Editing a nanobody against an Actinomycetes multi-ubiquitin domain-containing protein

A lysine flanked by glycine and histidine stands out among the valine-rich strands of the target, a multi-ubiquitin domain-containing protein from Actinomycetes, or possibly one domain of it.

Target sequence: MAASTEPSRAEQHRKIRITIDGQPFTIEDRPFRATELLALAGLPAAGYDLTRVGKHGHVETFRDEQRVNVKNGDVFVSVNQQGTVA

Starting nanobody: EVQLVESGGGLVQPGRSLTLSCAASGSISSDYFMGWYRQAPGKQRELVAAIPEGMLIYADSVKGRFTISRDNAKNSIYLQMNSLRPEDTALYYCARLDFGPPPELYWGQGTQVTVSS

This is the structural model for those sequences.
Amino acid sequence: MAASTEPSRAEQHRKIRITIDGQPFTIEDRPFRATELLALAGLPAAGYDLTRVGKHGHVETFRDEQRVNVKNGDVFVSVNQQGTVA
Amino acid sequence: EVQLVESGGGLVQPGRSLTLSCAASGSISSDYFMGWYRQAPGKQRELVAAIPEGMLIYADSVKGRFTISRDNAKNSIYLQMNSLRPEDTALYYCARLDFGPPPELYWGQGTQVTVSS
């Protein structure tokens, strides 16, 4: 995203609120690896998917070192998917 | 404000079935996510099943045994639990997320499922 005259959400002290498995977290407004977000929820990366759930049934799944561009209000669920996604 | 009421929990023997229900009431938006989470003693709450519009999500440990369904007209979801195992013992929570700025997250009080021989 190219910088322009529009300020980032830094005016909010670079903090956003997200939900992982129904628990709220206040985090920096920056990209995270899926493993980092799973670790916030106390989960290992092995065998777990991190899935962002959006409107109209939209889902986006992340795992391992995939980068997640978090937004304020994002909702994630963690799913134990032992080999079923492979 | 949304209220969620779970029902259908109980004590059953391994291999038996239960059906959980969750009804949402109050000021309800039309665009929402609902699902079931569970929390066993000494464990973190984990997703069991969710039914975002047009998609079904299940934890691997319950696939083939549990079925989630949704009745939008009644603002309700259901969880049919077959072939129950002792490891399914947990407090089962209904969760609802109303999308919007800001999104609003609601939890029920939970219904206990105990699977014991």

All structures and binding effects here are computed predictions, not measurements. Numbering runs sequentially along each chain, without an antibody scheme.

The starting nanobody is the current lead. Its Phe33, Leu47, Met55, Ile57, Leu97 and Phe99 cover the target's Val53, Val59, Val75, Val77 and Val79. Its framework residues Gln44, Asp60 and Lys63 hydrogen-bond to the target's Ala41, Asn80 and Gln81, respectively.

Asp31→Gln/Ala59→Phe is predicted to diminish binding. In the current lead, Asp31 of CDR1 rests against target Lys55, while Ala59 of CDR2 grazes target Val79 and Asn80. The variant has no reliable pose, so a lost charge attraction and crowding by the new ring are only possible explanations.

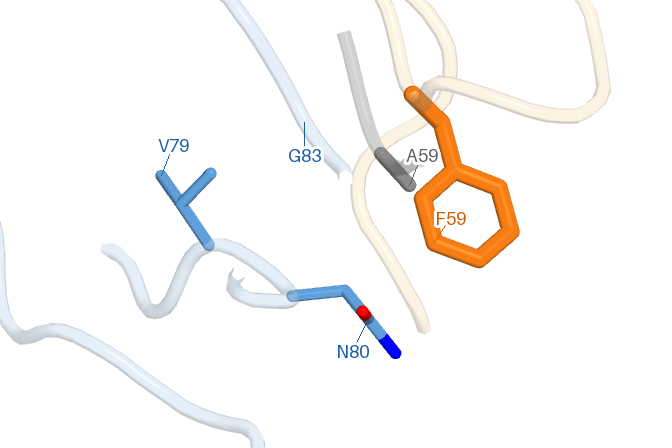
Ala59→Phe near target Val79, Asn80 and Gly83, with the old side chain gray, the new one orange and target residues blue. These views use one predicted model apiece and draw its polar contacts as dashes; only those that persist from model to model count as bonds in the text.

Ile57→Phe/Phe99→Leu is predicted to be deleterious. Binder Ile57 normally meets target Val79, and Phe99 of CDR3 lies across target Val53, Gly54 and Lys55. The new contacts are uncertain, but leucine may cover that strand less fully, or phenylalanine may fit poorly at 57.

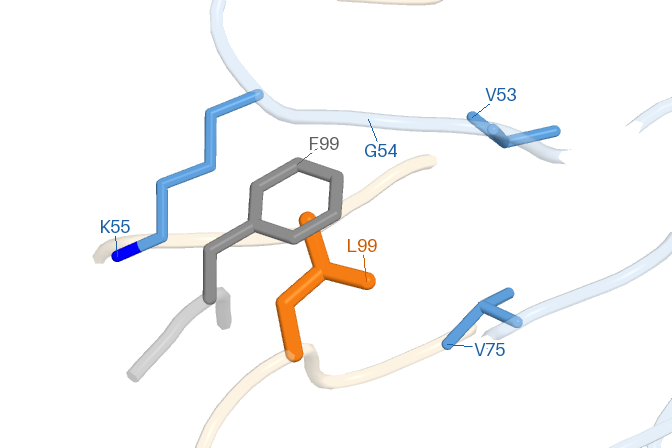
Phe99→Leu with target Val53, Gly54, Lys55 and Val75.

Ser30→Asp/Glu53→Asp is predicted to be neutral and is not kept. Binder position 30 makes no lasting contact in either form. In CDR2, Glu53 skims the target loop at His56 and Gly57, and the shorter Asp53 settles against His56 with the same charge and no evident gain.

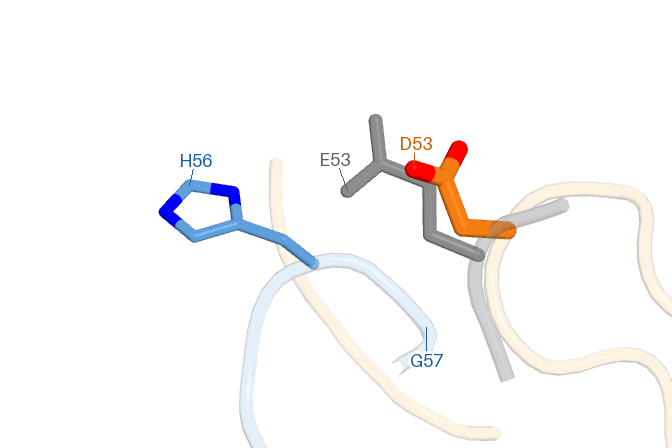
Glu53→Asp beside target His56 and Gly57.

With Asp31→Gln/Pro103→His, predicted binding diminishes. The edits remove the acid beside target Lys55 and the CDR3 proline that sits on target Gly73. Proline restricts the backbone and may help shape this loop, though the variant cannot be placed well enough to tell.

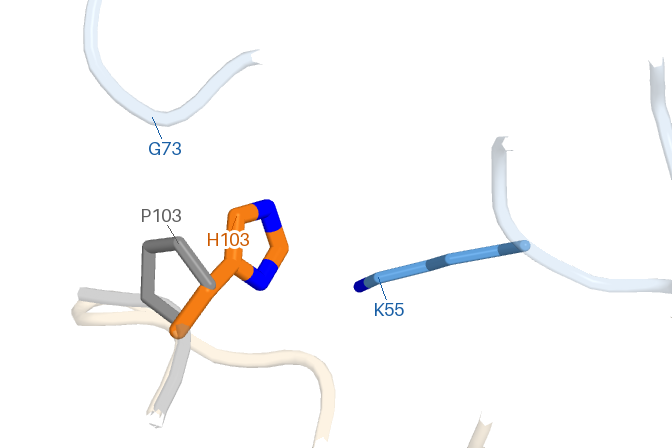
Pro103→His laid onto the earlier pose, with target Lys55 and Gly73.

Phe33→Ile/Ile57→Met is also predicted to be deleterious. Phe33 of CDR1 spans target Val53 and Val77, and binder Ile57 covers target Val79. Both replacements are nonpolar, which suggests that shape matters at one or both sites, but their contacts are unresolved.

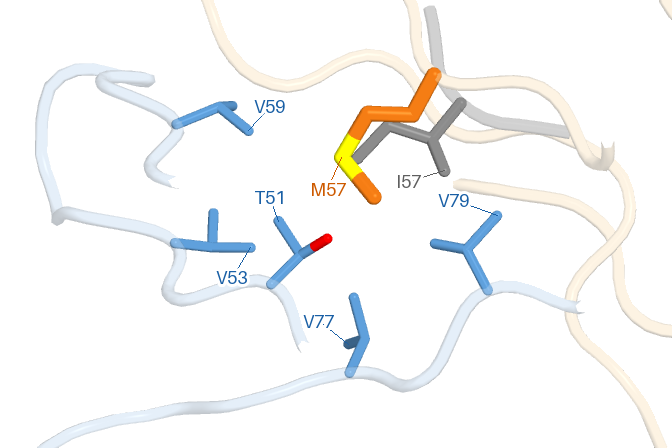
Ile57→Met among target Thr51, Val53, Val59, Val77 and Val79.

Asp31→Glu/Pro103→Leu is predicted to diminish binding. Glutamate preserves the charge that lay beside target Lys55, while leucine replaces the rigid ring at target Gly73. Keeping the acid is apparently not enough, although without a dependable pose either its extra length or the lost proline could be responsible.

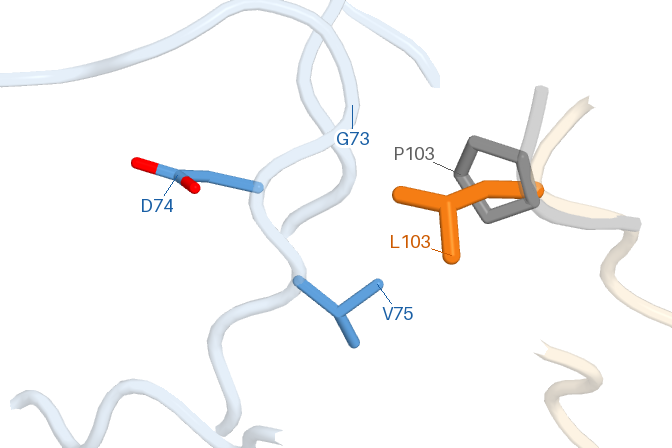
Pro103→Leu overlaid on the earlier pose, with target Gly73, Asp74 and Val75.

For Phe99→Leu/Pro103→Ile, the predicted effect is deleterious. CDR3 gives up both the aromatic ring along target Val53 to Lys55 and the proline at target Gly73. Where the aliphatic replacements sit is unclear, and they may reproduce neither the flat surface nor the loop shape.

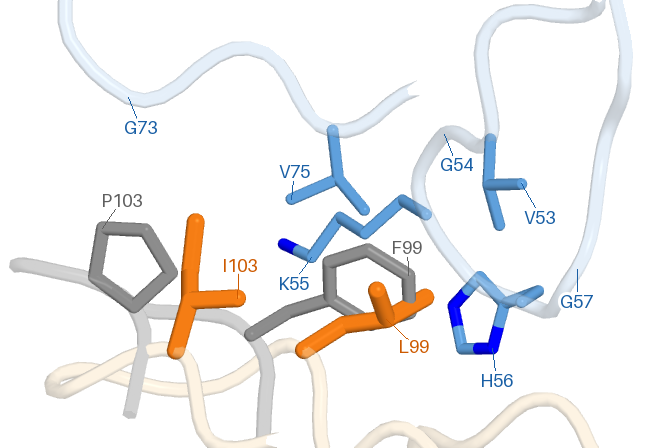
Phe99→Leu/Pro103→Ile with target Val53 through Gly57, Gly73 and Val75.

Phe33→Asn alone is predicted to diminish binding sharply. A small polar amide replaces the ring that covers target Val53 and Val77, and no convincing pose remains. Valine side chains offer an amide no hydrogen-bond partner, so lost hydrophobic packing is the likely cause.

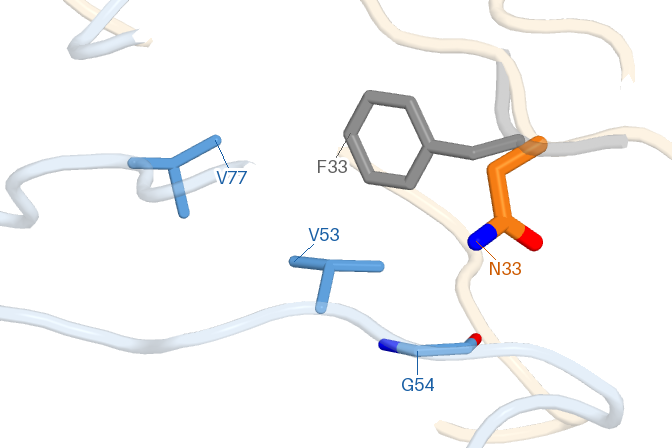
Phe33→Asn laid onto the earlier pose, with target Val53, Gly54 and Val77.

Phe33→Tyr/Leu56→Ile is predicted to be deleterious. Binder Leu56 has no stable target contact, so suspicion falls on adding a hydroxyl to the ring facing target Val53 and Val77. The variant's placement is uncertain, however, and an indirect effect of the isoleucine on CDR2 remains possible.

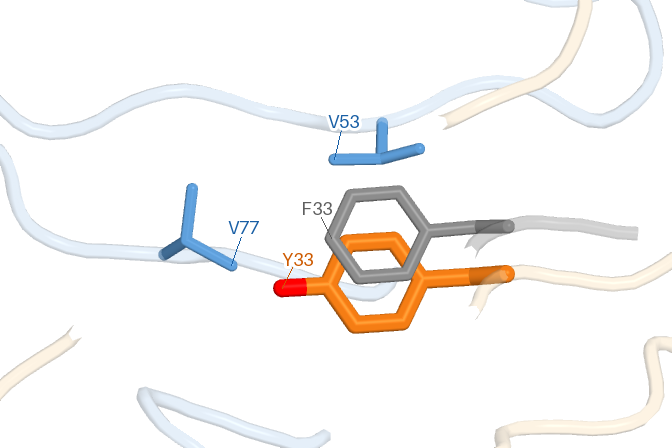
Phe33→Tyr with target Val53 and Val77.

Glu53→Tyr/Ala59→Thr is predicted to diminish binding. Both original residues are peripheral, the glutamate brushing target His56 and Gly57 and the alanine brushing target Val79 and Asn80. Those light contacts do not explain the loss, and the new ones cannot be assigned.

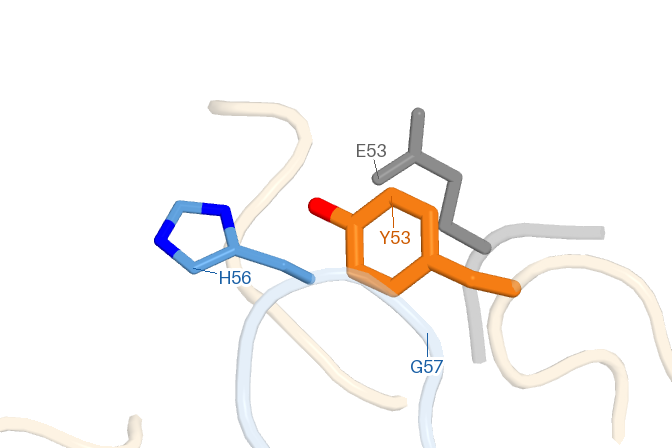
Glu53→Tyr near target His56 and Gly57.

The pair Ile57→Phe/Ala59→Met is predicted to be deleterious. Both edits enlarge CDR2 side chains near target Val79, which the isoleucine contacts and the alanine scarcely reaches. Room there may be limited, but no trustworthy pose confirms this.

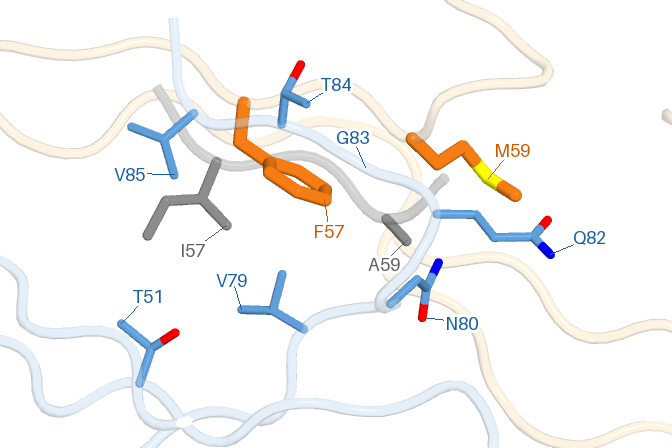
Ile57→Phe/Ala59→Met with target Thr51, Val79, Asn80 and Gln82 through Val85.

Glu53→His/Leu105→Gln is predicted to diminish binding. Binder Glu53 has little contact to lose, whereas Leu105 of CDR3 lies against target Gly22. A polar glutamine may cover that spot less well, though the edits are not separated and the bound arrangement is unresolved.

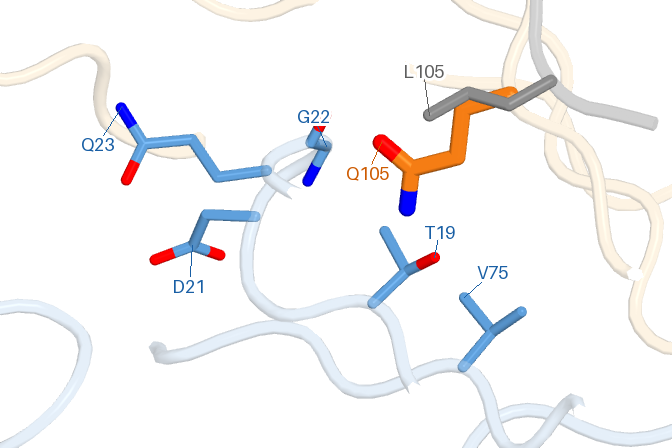
Leu105→Gln overlaid on the earlier pose, with target Thr19, Asp21, Gly22 and Val75.

Glu53→Lys is predicted to be neutral, leaving the current lead unchanged. The nanobody adopts a different pose, in which Lys53 meets target Asp21 instead of skimming target His56 and Gly57. Opposite charges may encourage this pairing, but the rearrangement brings no computed advantage.

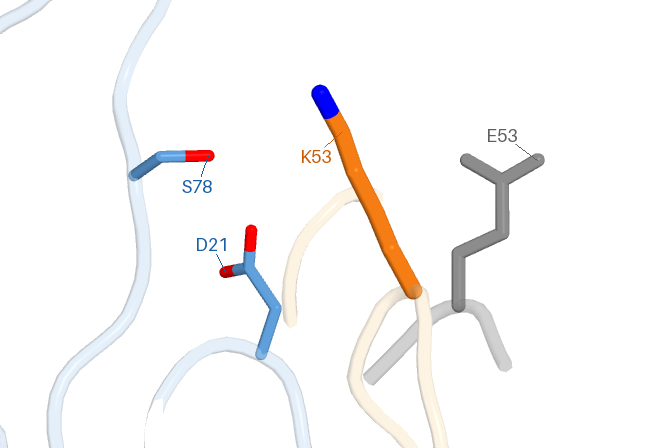
Glu53→Lys with target Asp21 and Ser78, the old binder laid onto the new pose.

Leu97→Asp/Gly100→Leu is predicted to be strongly deleterious. In CDR3, Leu97 contacts target Val75, and Gly100 just reaches target Lys55. Burying a charge against valine is costly, and replacing glycine can strain a loop. Either could explain the result, as the variant finds no reliable pose.

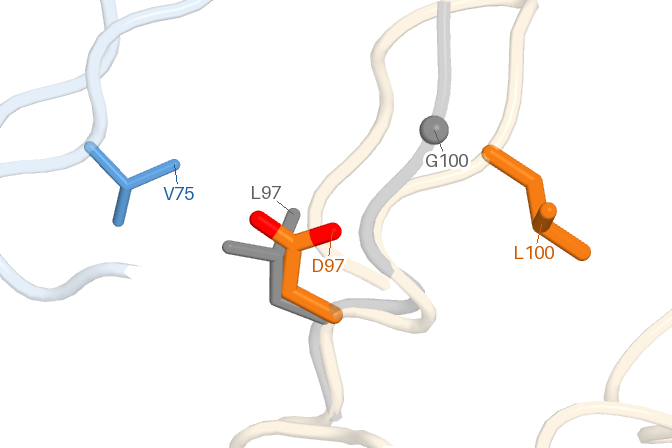
Leu97→Asp/Gly100→Leu laid onto the earlier pose, with target Val75.

Asp31→Ser/Pro52→Phe is predicted to diminish binding. Serine removes the charge beside target Lys55, and phenylalanine replaces a CDR2 proline that only grazes target Val53, Gly57 and Val59. The new contacts are uncertain, but the acid may be missed, or a wholly nonpolar ring may suit the nearby target backbone poorly.

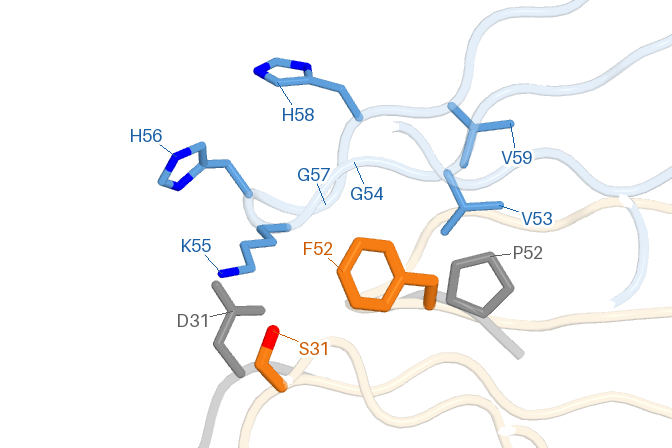
Asp31→Ser/Pro52→Phe with target Val53 through Val59.

Leu105→Trp is predicted to boost binding greatly, and this variant becomes the current lead. Leucine reaches only target Gly22. Tryptophan keeps that contact, extends over target Thr19 and Val75, and hydrogen-bonds to Thr19. The gain belongs to this single edit, probably because the indole offers both a broad nonpolar face for the valine and glycine and an NH donor for the threonine.

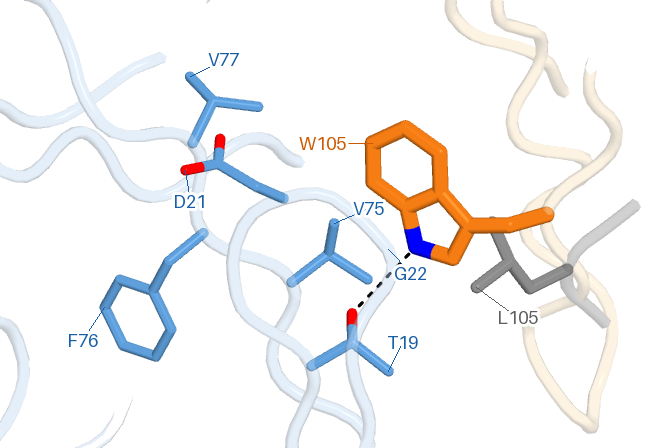
Leu105→Trp with target Thr19, Asp21, Gly22 and Val75 through Val77.

Tyr32→Asn/Pro52→Tyr is predicted to be beneficial, and both edits join Trp105 in the current lead. Binder position 32 makes no lasting contact before or after. Where proline made only glancing contact, Tyr52 lies against target Val53, Gly54 and Gly57 and hydrogen-bonds to the backbone of target Gly54, His56 and Gly57. Binder Glu53 also settles onto target Gly57, and the backbone of binder Gly100 bonds to target Lys55. The hydroxyl may explain why tyrosine fares better than phenylalanine here, although the partner edits and backgrounds differ.

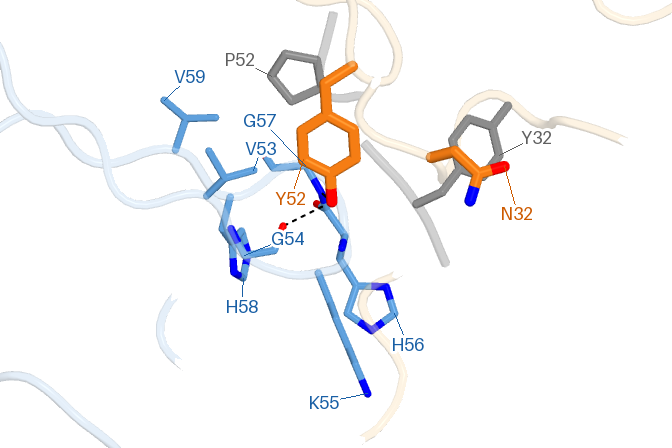
Tyr32→Asn/Pro52→Tyr with target Val53 through Val59.

Glu53→Asp/Met55→Asn is predicted to boost binding and is carried forward. Binder Asp53 rests on target Gly57, as the glutamate did. Asn55 keeps methionine's contact with target Val59 and adds a hydrogen bond to the Gly57 backbone. Elsewhere, binder Gln44 regains its bond to target Ala41 and binder Leu97 reaches target Val53, while the Gly100 bond and the packing of Trp105 against target Thr19 are lost. Since Asp53 appeared earlier in a neutral variant, the asparagine is the likelier contributor, but no variant isolates it.

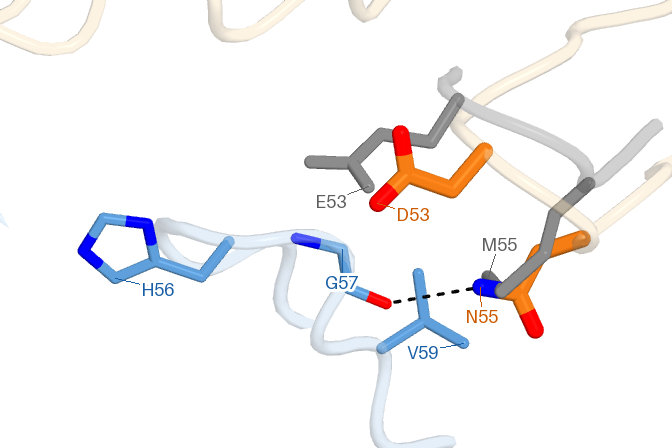
Glu53→Asp/Met55→Asn with target His56, Gly57 and Val59.

The best design overall carries Tyr32→Asn/Pro52→Tyr/Glu53→Asp/Met55→Asn/Leu105→Trp. It is predicted to bind far better than the starting nanobody, with a confidently modelled interface.

Final nanobody: EVQLVESGGGLVQPGRSLTLSCAASGSISSDNFMGWYRQAPGKQRELVAAIYDGNLIYADSVKGRFTISRDNAKNSIYLQMNSLRPEDTALYYCARLDFGPPPEWYWGQGTQVTVSS

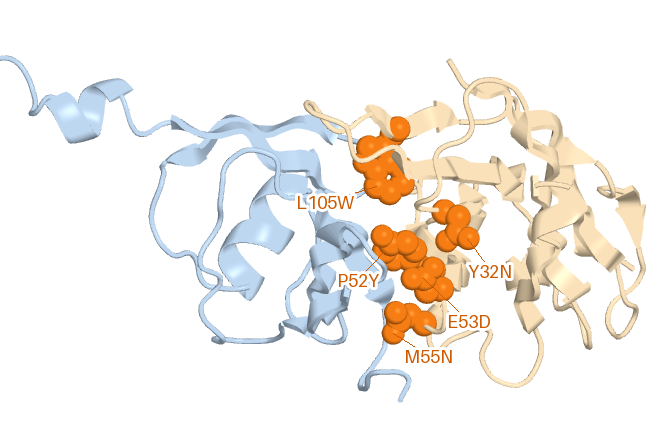
The whole final complex, with the target pale blue, the binder pale orange and the side chains that differ from the start as orange spheres.

The predictions favor a binder that covers the target's valines with nonpolar side chains and hydrogen-bonds around their edges. Binder Phe33, Leu47, Ile57, Leu97 and Phe99 supply the cover, with Pro103 beside target Gly73 and Val75. Position 105 favors tryptophan, which spans target Gly22, Val75 and Val77 while bonding to Thr19. The target backbone from Gly54 to Gly57 appears to reward hydrogen-bonding side chains, here binder Tyr52 and Asn55, with Asp31 alongside target Lys55. Framework residues Tyr37, Gln44, Asp60 and Lys63 add further polar contacts.

The clearest thing to avoid is a small polar residue at binder position 33. Paired edits, whose effects cannot be separated, also argue against other replacements of Phe33, a charge at 97, added bulk at 57, 59 or 100, and giving up Asp31, Phe99 or Pro103.